Scientist: The target is the bacterial flagellar protein FliL, or possibly one domain of it.

Its sequence is: MQIACLILFSAGLFATPLKAGEDGSSGSVLYYEISPSLVANLAKGGKYIRCDVQLMTKDEDFLEQMRLHGPAIRHELLLLLSEQDGKVIKTSQGKEQLRKQALESVSRVMKKIAGSDSVQALYFTTYYVK

The starting minibinder, 67 residues long, is: GKRIISKYPEKDKDSYINGIELDLDKNELTLYRVKDKDDEEVEKLAELYLDYLRENKFPDVELKIIQ

Computed backbone of the complex, before any changes:
Amino acid sequence: MQIACLILFSAGLFATPLKAGEDGSSGSVLYYEISPSLVANLAKGGKYIRCDVQLMTKDEDFLEQMRLHGPAIRHELLLLLSEQDGKVIKTSQGKEQLRKQALESVSRVMKKIAGSDSVQALYFTTYYVK
Amino acid sequence: GKRIISKYPEKDKDSYINGIELDLDKNELTLYRVKDKDDEEVEKLAELYLDYLRENKFPDVELKIIQ
Repeated sequence: MQIACLILFSAGLFATPLKAGEDGSSGSVLYYEISPSLVANLAKGGKYIRCDVQLMTKDEDFLEQMRLHGPAIRHELLLLLSEQDGKVIKTSQGKEQLRKQALESVSRVMKKIAGSDSVQALYFTTYYVK
Repeated sequence: GKRIISKYPEKDKDSYINGIELDLDKNELTLYRVKDKDDEEVEKLAELYLDYLRENKFPDVELKIIQ
């Protein structure tokens, strides 16, 4: 363990064995929750999608950049969602492709506006297509 | 009706923009700025996002900043 930084957190806040501190100092897993839910009308194949999204990074400075630029991230994702075919994104394969596209879109906008694309993953924590 | 709107409730004081609206009928990008932020930093961010949109499907979009 590089520094006692992980020790500074009280055990009560990180009582789970899933605490990523065992990955080392530069590999701590951090999440930015996009809130509230994203809701977008669909281009075709349905009415709308509603989803909740979490972004993962291992970079504390990048986490703060995501907080700073939350509105831009939300807007980029809403643009992407509004272009989708509901029949496609209802399928497991379509959902996975959308997740990859969303991650790429967040990376692109953050590289442009913040100079960094250190987002490692994007997860749908809820996902509803009507 | 071709407007994409993102509102971001104030959660952290660090945000420079708390709303973004893209009106596809008017080709107009509206950024709703946070009042207490430095004008120069708001303008730099706005130009970066405008450039991003112009490079990524919306070459004719024009910028408007609202307080």

Where does the binder sit?

Colleague: Mostly against FliL's helices. Target P71, A72, L78, L79, V109 and I113 offer nonpolar surface, with H75 in the midst of the site and charged residues such as E76, E83 and K112 alongside. All the structures and outcomes here are computed predictions, judged at the interface, rather than measurements.

Scientist: Taking the start as our working design, what does Y49R do?

Colleague: Y49, in the binder's first helix, rests against target A72 and V109 and hydrogen-bonds to H75. The variant is predicted to bind far worse, with no reliable placement on FliL. A charged group probably suits this partly nonpolar spot poorly.

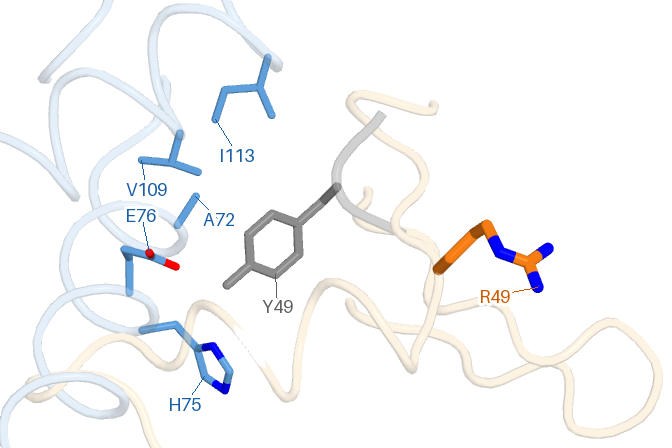
Y49R near target A72, H75, E76, V109 and I113, with the old side chain gray, the new one orange and target residues blue. Only one of the repeated predictions is pictured each time, with dashes for its possible hydrogen bonds; the text follows the consensus of the predictions, so the two can differ.

Scientist: Further along that helix, what about E55W?

Colleague: Binder E55 forms a salt bridge with target K112. Tryptophan ranks far lower and leaves the binding mode uncertain. It cannot pair charges with lysine, which may explain the loss.

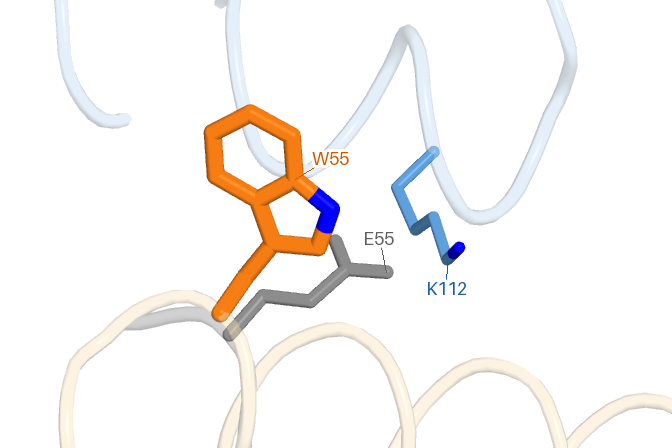
E55W beside target K112.

Scientist: And L22R, in the binder's second strand?

Colleague: L22 lies against target H75. Arginine comes out behind in the prediction, without a dependable pose. Its length or charge may be hard to accommodate beside the histidine.

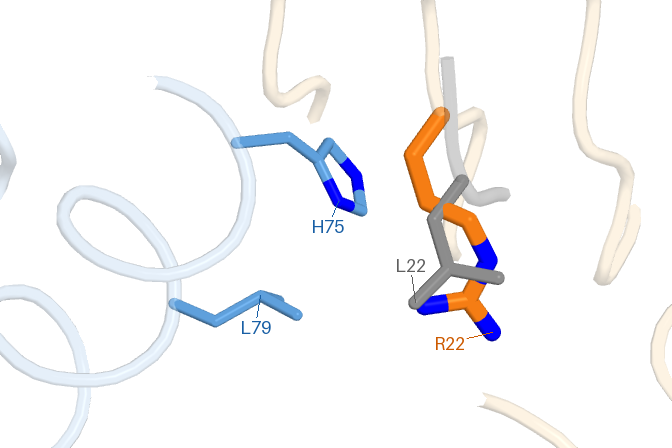
L22R with target H75 and L79.

Scientist: What happens with K57G?

Colleague: K57 reaches from a binder loop to make a salt bridge with target E83. Glycine is predicted to destabilize the complex greatly, and no clear arrangement emerges. It removes the charge and may also loosen the loop.

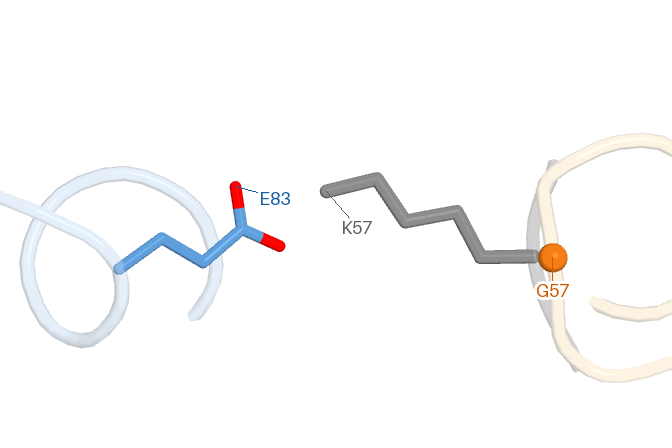
K57G beside target E83.

Scientist: How does Y49L fare?

Colleague: It replaces the tyrosine that meets target A72, V109 and H75, and it ranks far lower. The new contacts are uncertain, but hydrophobicity alone seems insufficient: leucine has neither the ring nor the hydroxyl.

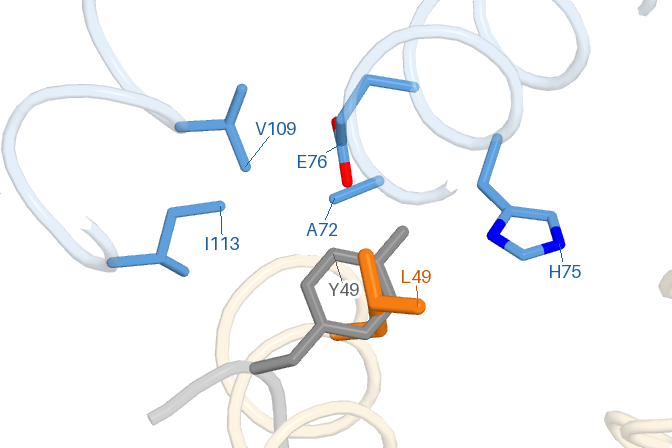
Y49L among target A72, H75, E76, V109 and I113.

Scientist: And E55Y?

Colleague: This exchanges the glutamate paired with target K112, and is predicted to diminish binding sharply. The binder cannot be placed with confidence. Both aromatics tried here remove the negative charge, suggesting that the salt bridge matters.

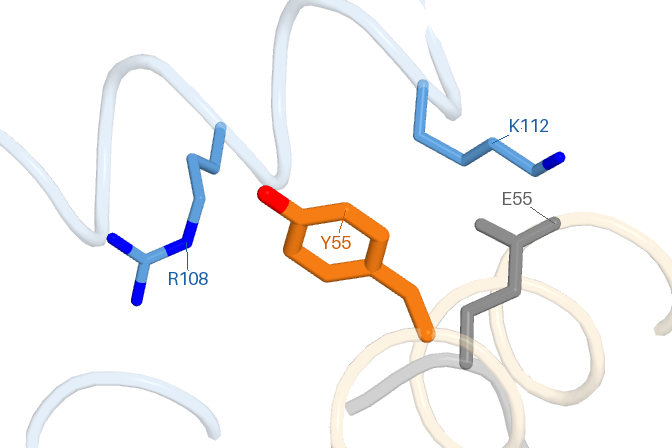
E55Y with target R108 and K112.

Scientist: What about the charge reversal E41K?

Colleague: E41 sits in the binder's first helix and has no consistent contact with FliL. The variant is predicted to bind better and becomes the working design. Lysine makes no lasting contact either, so the contacts don't explain the gain.

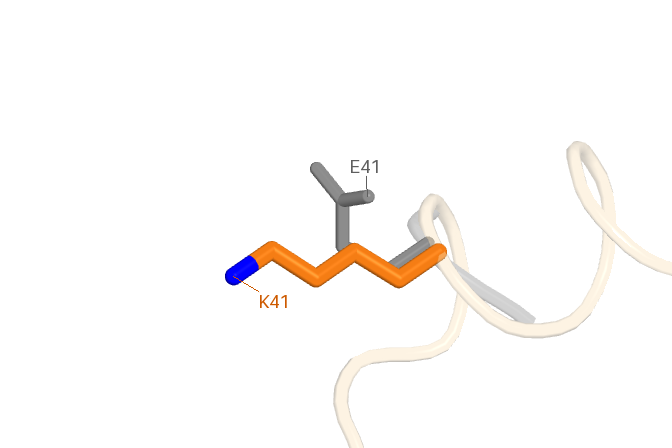
E41K, with no target residue close enough to be drawn.

Scientist: With K41 in place, what does Y52W do?

Colleague: Y52, on the same helix, hydrogen-bonds to target E76 and nestles against it, R108, V109 and K112. Tryptophan comes out far behind in the prediction. It keeps those contacts, and binder Y49 gains a hydrogen bond and packing with target E76. However, binder F58 leaves target L79, and binder K11 loses its hydrogen bond to the backbone of target E33. The larger ring may disturb the fit elsewhere.

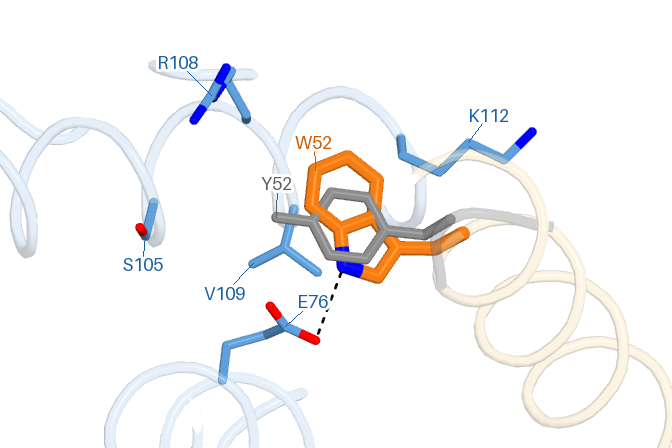
Y52W among target E76, S105, R108, V109 and K112.

Scientist: And next door, L53Y?

Colleague: Binder L53 only grazes target L79. The variant ranks about the same, so leucine stays. Tyrosine touches and hydrogen-bonds to target H75, but binder Y16 loses target L68, and binder L45 and L48 lose target I113. The gains and losses plausibly cancel.

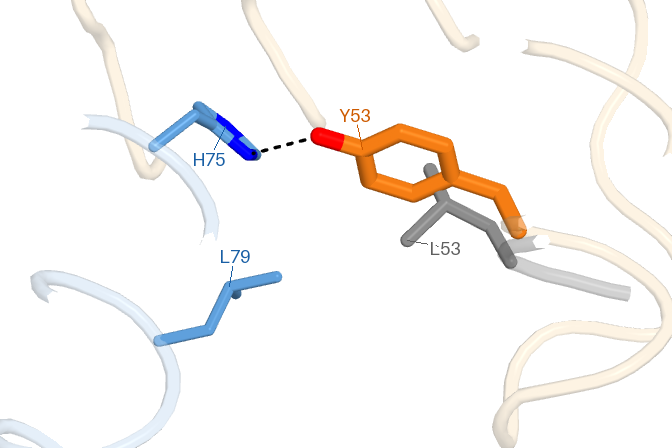
L53Y with target H75 and L79.

Scientist: How about Y49M?

Colleague: In the working design, Y49 contacts target A72, H75, V109 and I113, and still hydrogen-bonds to H75. Methionine is predicted to bind far worse, leaving the pose unresolved. A flexible chain probably cannot stand in for the rigid, hydroxyl-bearing ring.

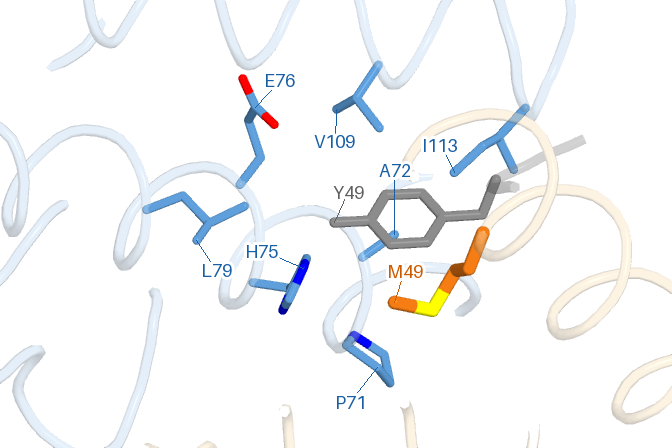
Y49M among target P71, A72, H75, E76, L79, V109 and I113.

Scientist: What does L48I change?

Colleague: L48, in the binder's first helix, leans on target I113. Its isomer ranks lower. Isoleucine keeps that contact and adds target K112, while binder L45 loses target I113. Branching nearer the backbone may upset the neighboring packing.

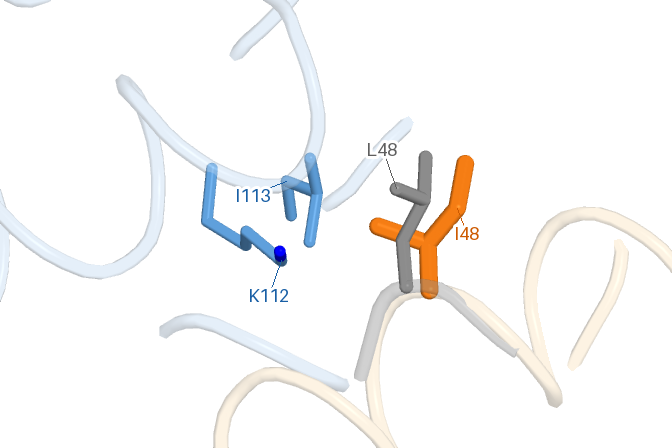
L48I beside target K112 and I113.

Scientist: And Y49S?

Colleague: The tyrosine spanning target A72, H75, V109 and I113 gives way to serine, which is predicted to destabilize the complex severely. There is no trustworthy pose to inspect. Serine keeps a hydroxyl but likely lacks the reach and packing surface.

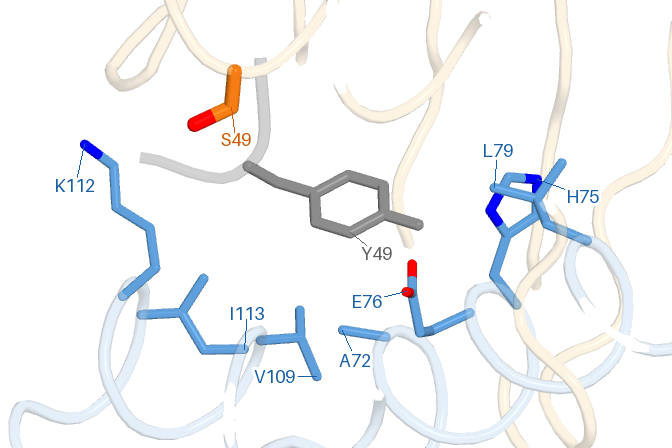
Y49S among target A72, H75, E76, L79, V109, K112 and I113.

Scientist: What about Y52R?

Colleague: Binder Y52 bonds to target E76 and lies against R108, V109 and K112. Arginine ranks far lower, with its placement uncertain. It could in principle pair with E76, but the positive R108 and K112 may repel it.

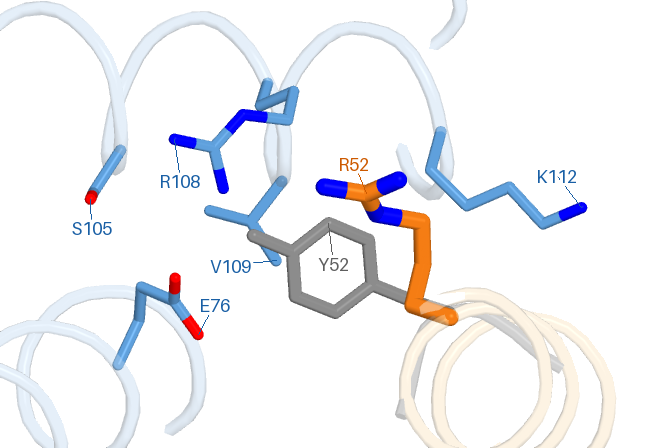
Y52R among target E76, S105, R108, V109 and K112.

Scientist: In the loop between the binder's first two strands, what does S15D do?

Colleague: S15 hydrogen-bonds to the backbone of target R67 and L68 and touches P71. Aspartate is predicted to diminish binding greatly, and no convincing complex emerges. If serine donates a hydrogen bond to a backbone carbonyl, a carboxylate could not take over that role.

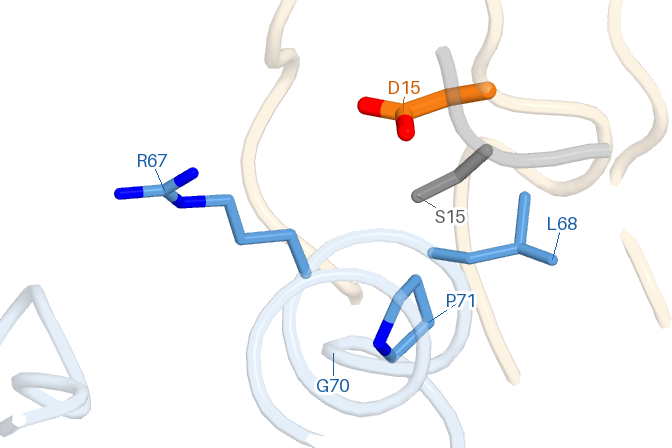
S15D with target R67, L68, G70 and P71.

Scientist: And Y52I?

Colleague: This replaces the ring lying across target E76, R108, V109 and K112. It falls far behind in the prediction, with no well-defined pose. Losing both the flat surface and the hydrogen bond to E76 is a likely cause.

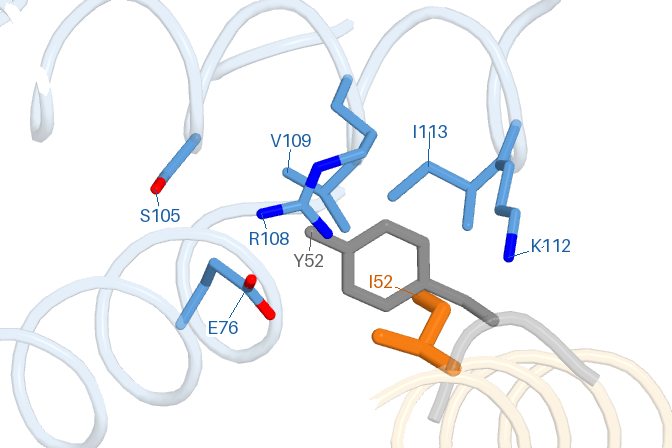
Y52I among target E76, S105, R108, V109, K112 and I113.

Scientist: How does I4F fare in the binder's first strand?

Colleague: I4 fits against target H75, L78 and L79, with a backbone hydrogen bond to H75. The variant is predicted to bind much worse. Phenylalanine keeps that bond and L79, but trades packing on H75 and L78 for target S82. Binder Y8 also loses target G70, and binder S15 its bond to the backbone of target L68. The ring may be too bulky to seat here.

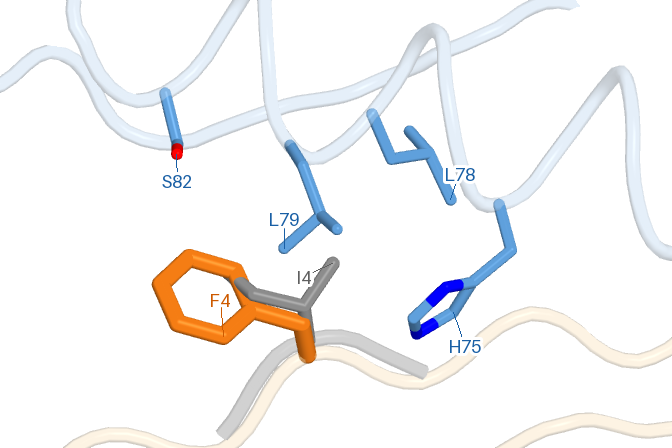
I4F with target H75, L78, L79 and S82.

Scientist: What about I17N?

Colleague: I17, in a binder loop, just brushes target P71. Asparagine ranks far lower and cannot be reliably placed. So slight a contact hardly explains that; perhaps isoleucine supports the loop's own shape.

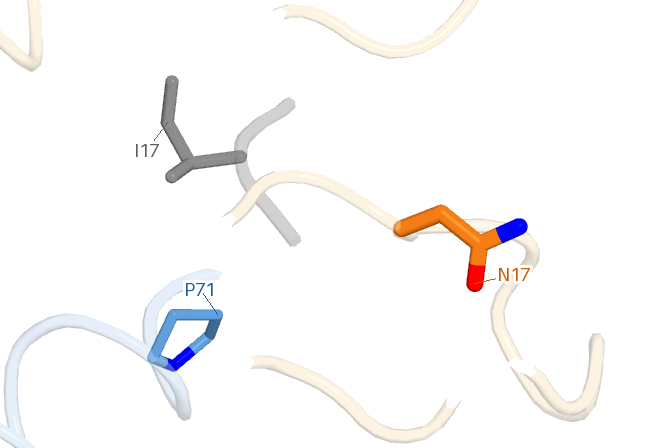
I17N beside target P71.

Scientist: And L22S?

Colleague: Binder L22 now rests on target H75 and L79. Serine is predicted to boost binding and joins E41K in the working design. It hydrogen-bonds to H75, the pose shifts, and binder Y49 gains a bond to the backbone of target E76. Binder I4 loses its backbone bond to H75, while binder S6 and Y8 lose packing on target H75 and G70, respectively. A small polar partner may suit the histidine better than leucine or the long, charged arginine.

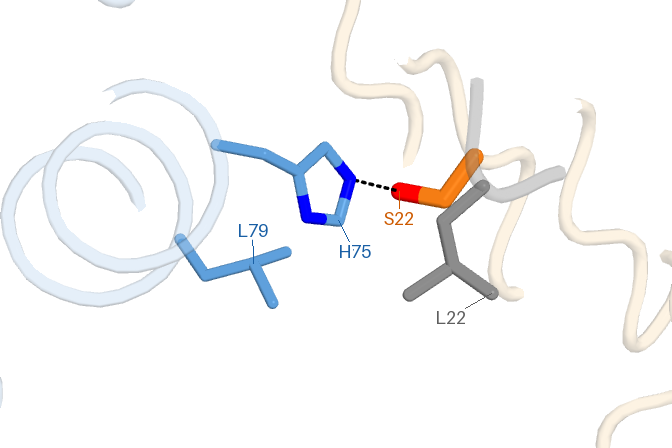
L22S with target H75 and L79.

Scientist: What does D12Y do on that background?

Colleague: D12, in a binder loop, touches target R67 and lies near the similarly negative E64. Tyrosine comes out ahead in the prediction and is kept. The pose shifts again, with the ring settling on target G70 and P71. Binder S6 gains a hydrogen bond to target R74, and binder Y8 and S22 gain packing on target P36 and H75, respectively, though Y49's bond to the E76 backbone goes. Relief of charge repulsion and the added packing may both contribute.

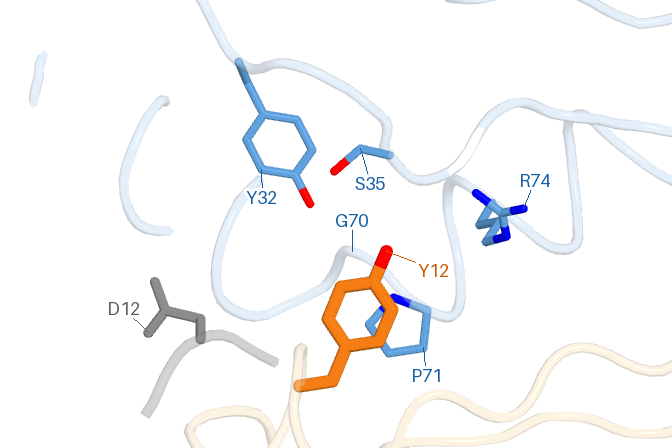
D12Y with target Y32, S35, G70, P71 and R74.

Scientist: Which design is best overall?

Colleague: The one carrying D12Y+L22S+E41K, which is predicted to bind far better than the start and has a confidently modelled interface.

Its sequence is: GKRIISKYPEKYKDSYINGIESDLDKNELTLYRVKDKDDEKVEKLAELYLDYLRENKFPDVELKIIQ

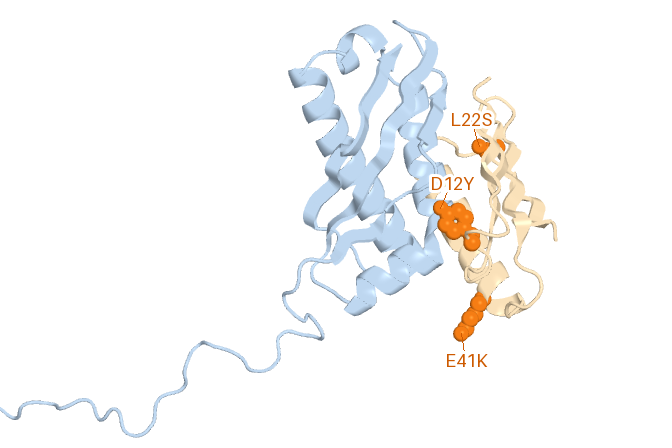
The final complex, with the target pale blue, the binder pale orange and the side chains of D12Y+L22S+E41K as orange spheres.

Scientist: So what does this target want from a binder?

Colleague: The predictions favor tyrosines at binder positions 49 and 52, each combining ring packing with a hydrogen bond, to target H75 and E76 respectively. They favor complementary charges nearby: binder E55 for target K112, and binder K57 for target E83. Nonpolar side chains complete the modelled fit, with binder I4 against target L78 and L79, and binder L45 and L48 against target I113.

Around target P71, they favor tyrosine at binder position 12 and isoleucine at 17, with serine at 15 bonding to the nearby target backbone. Serine is also preferred at 22, facing target H75, as is lysine at 41, for reasons the contacts leave open.

They argue against replacing the helix tyrosines, removing the salt bridges, adding bulk at 4, or placing aspartate at 15, asparagine at 17, arginine at 22 or isoleucine at 48. A new contact alone is a poor guide, since several variants gain one, lose others and rank no higher.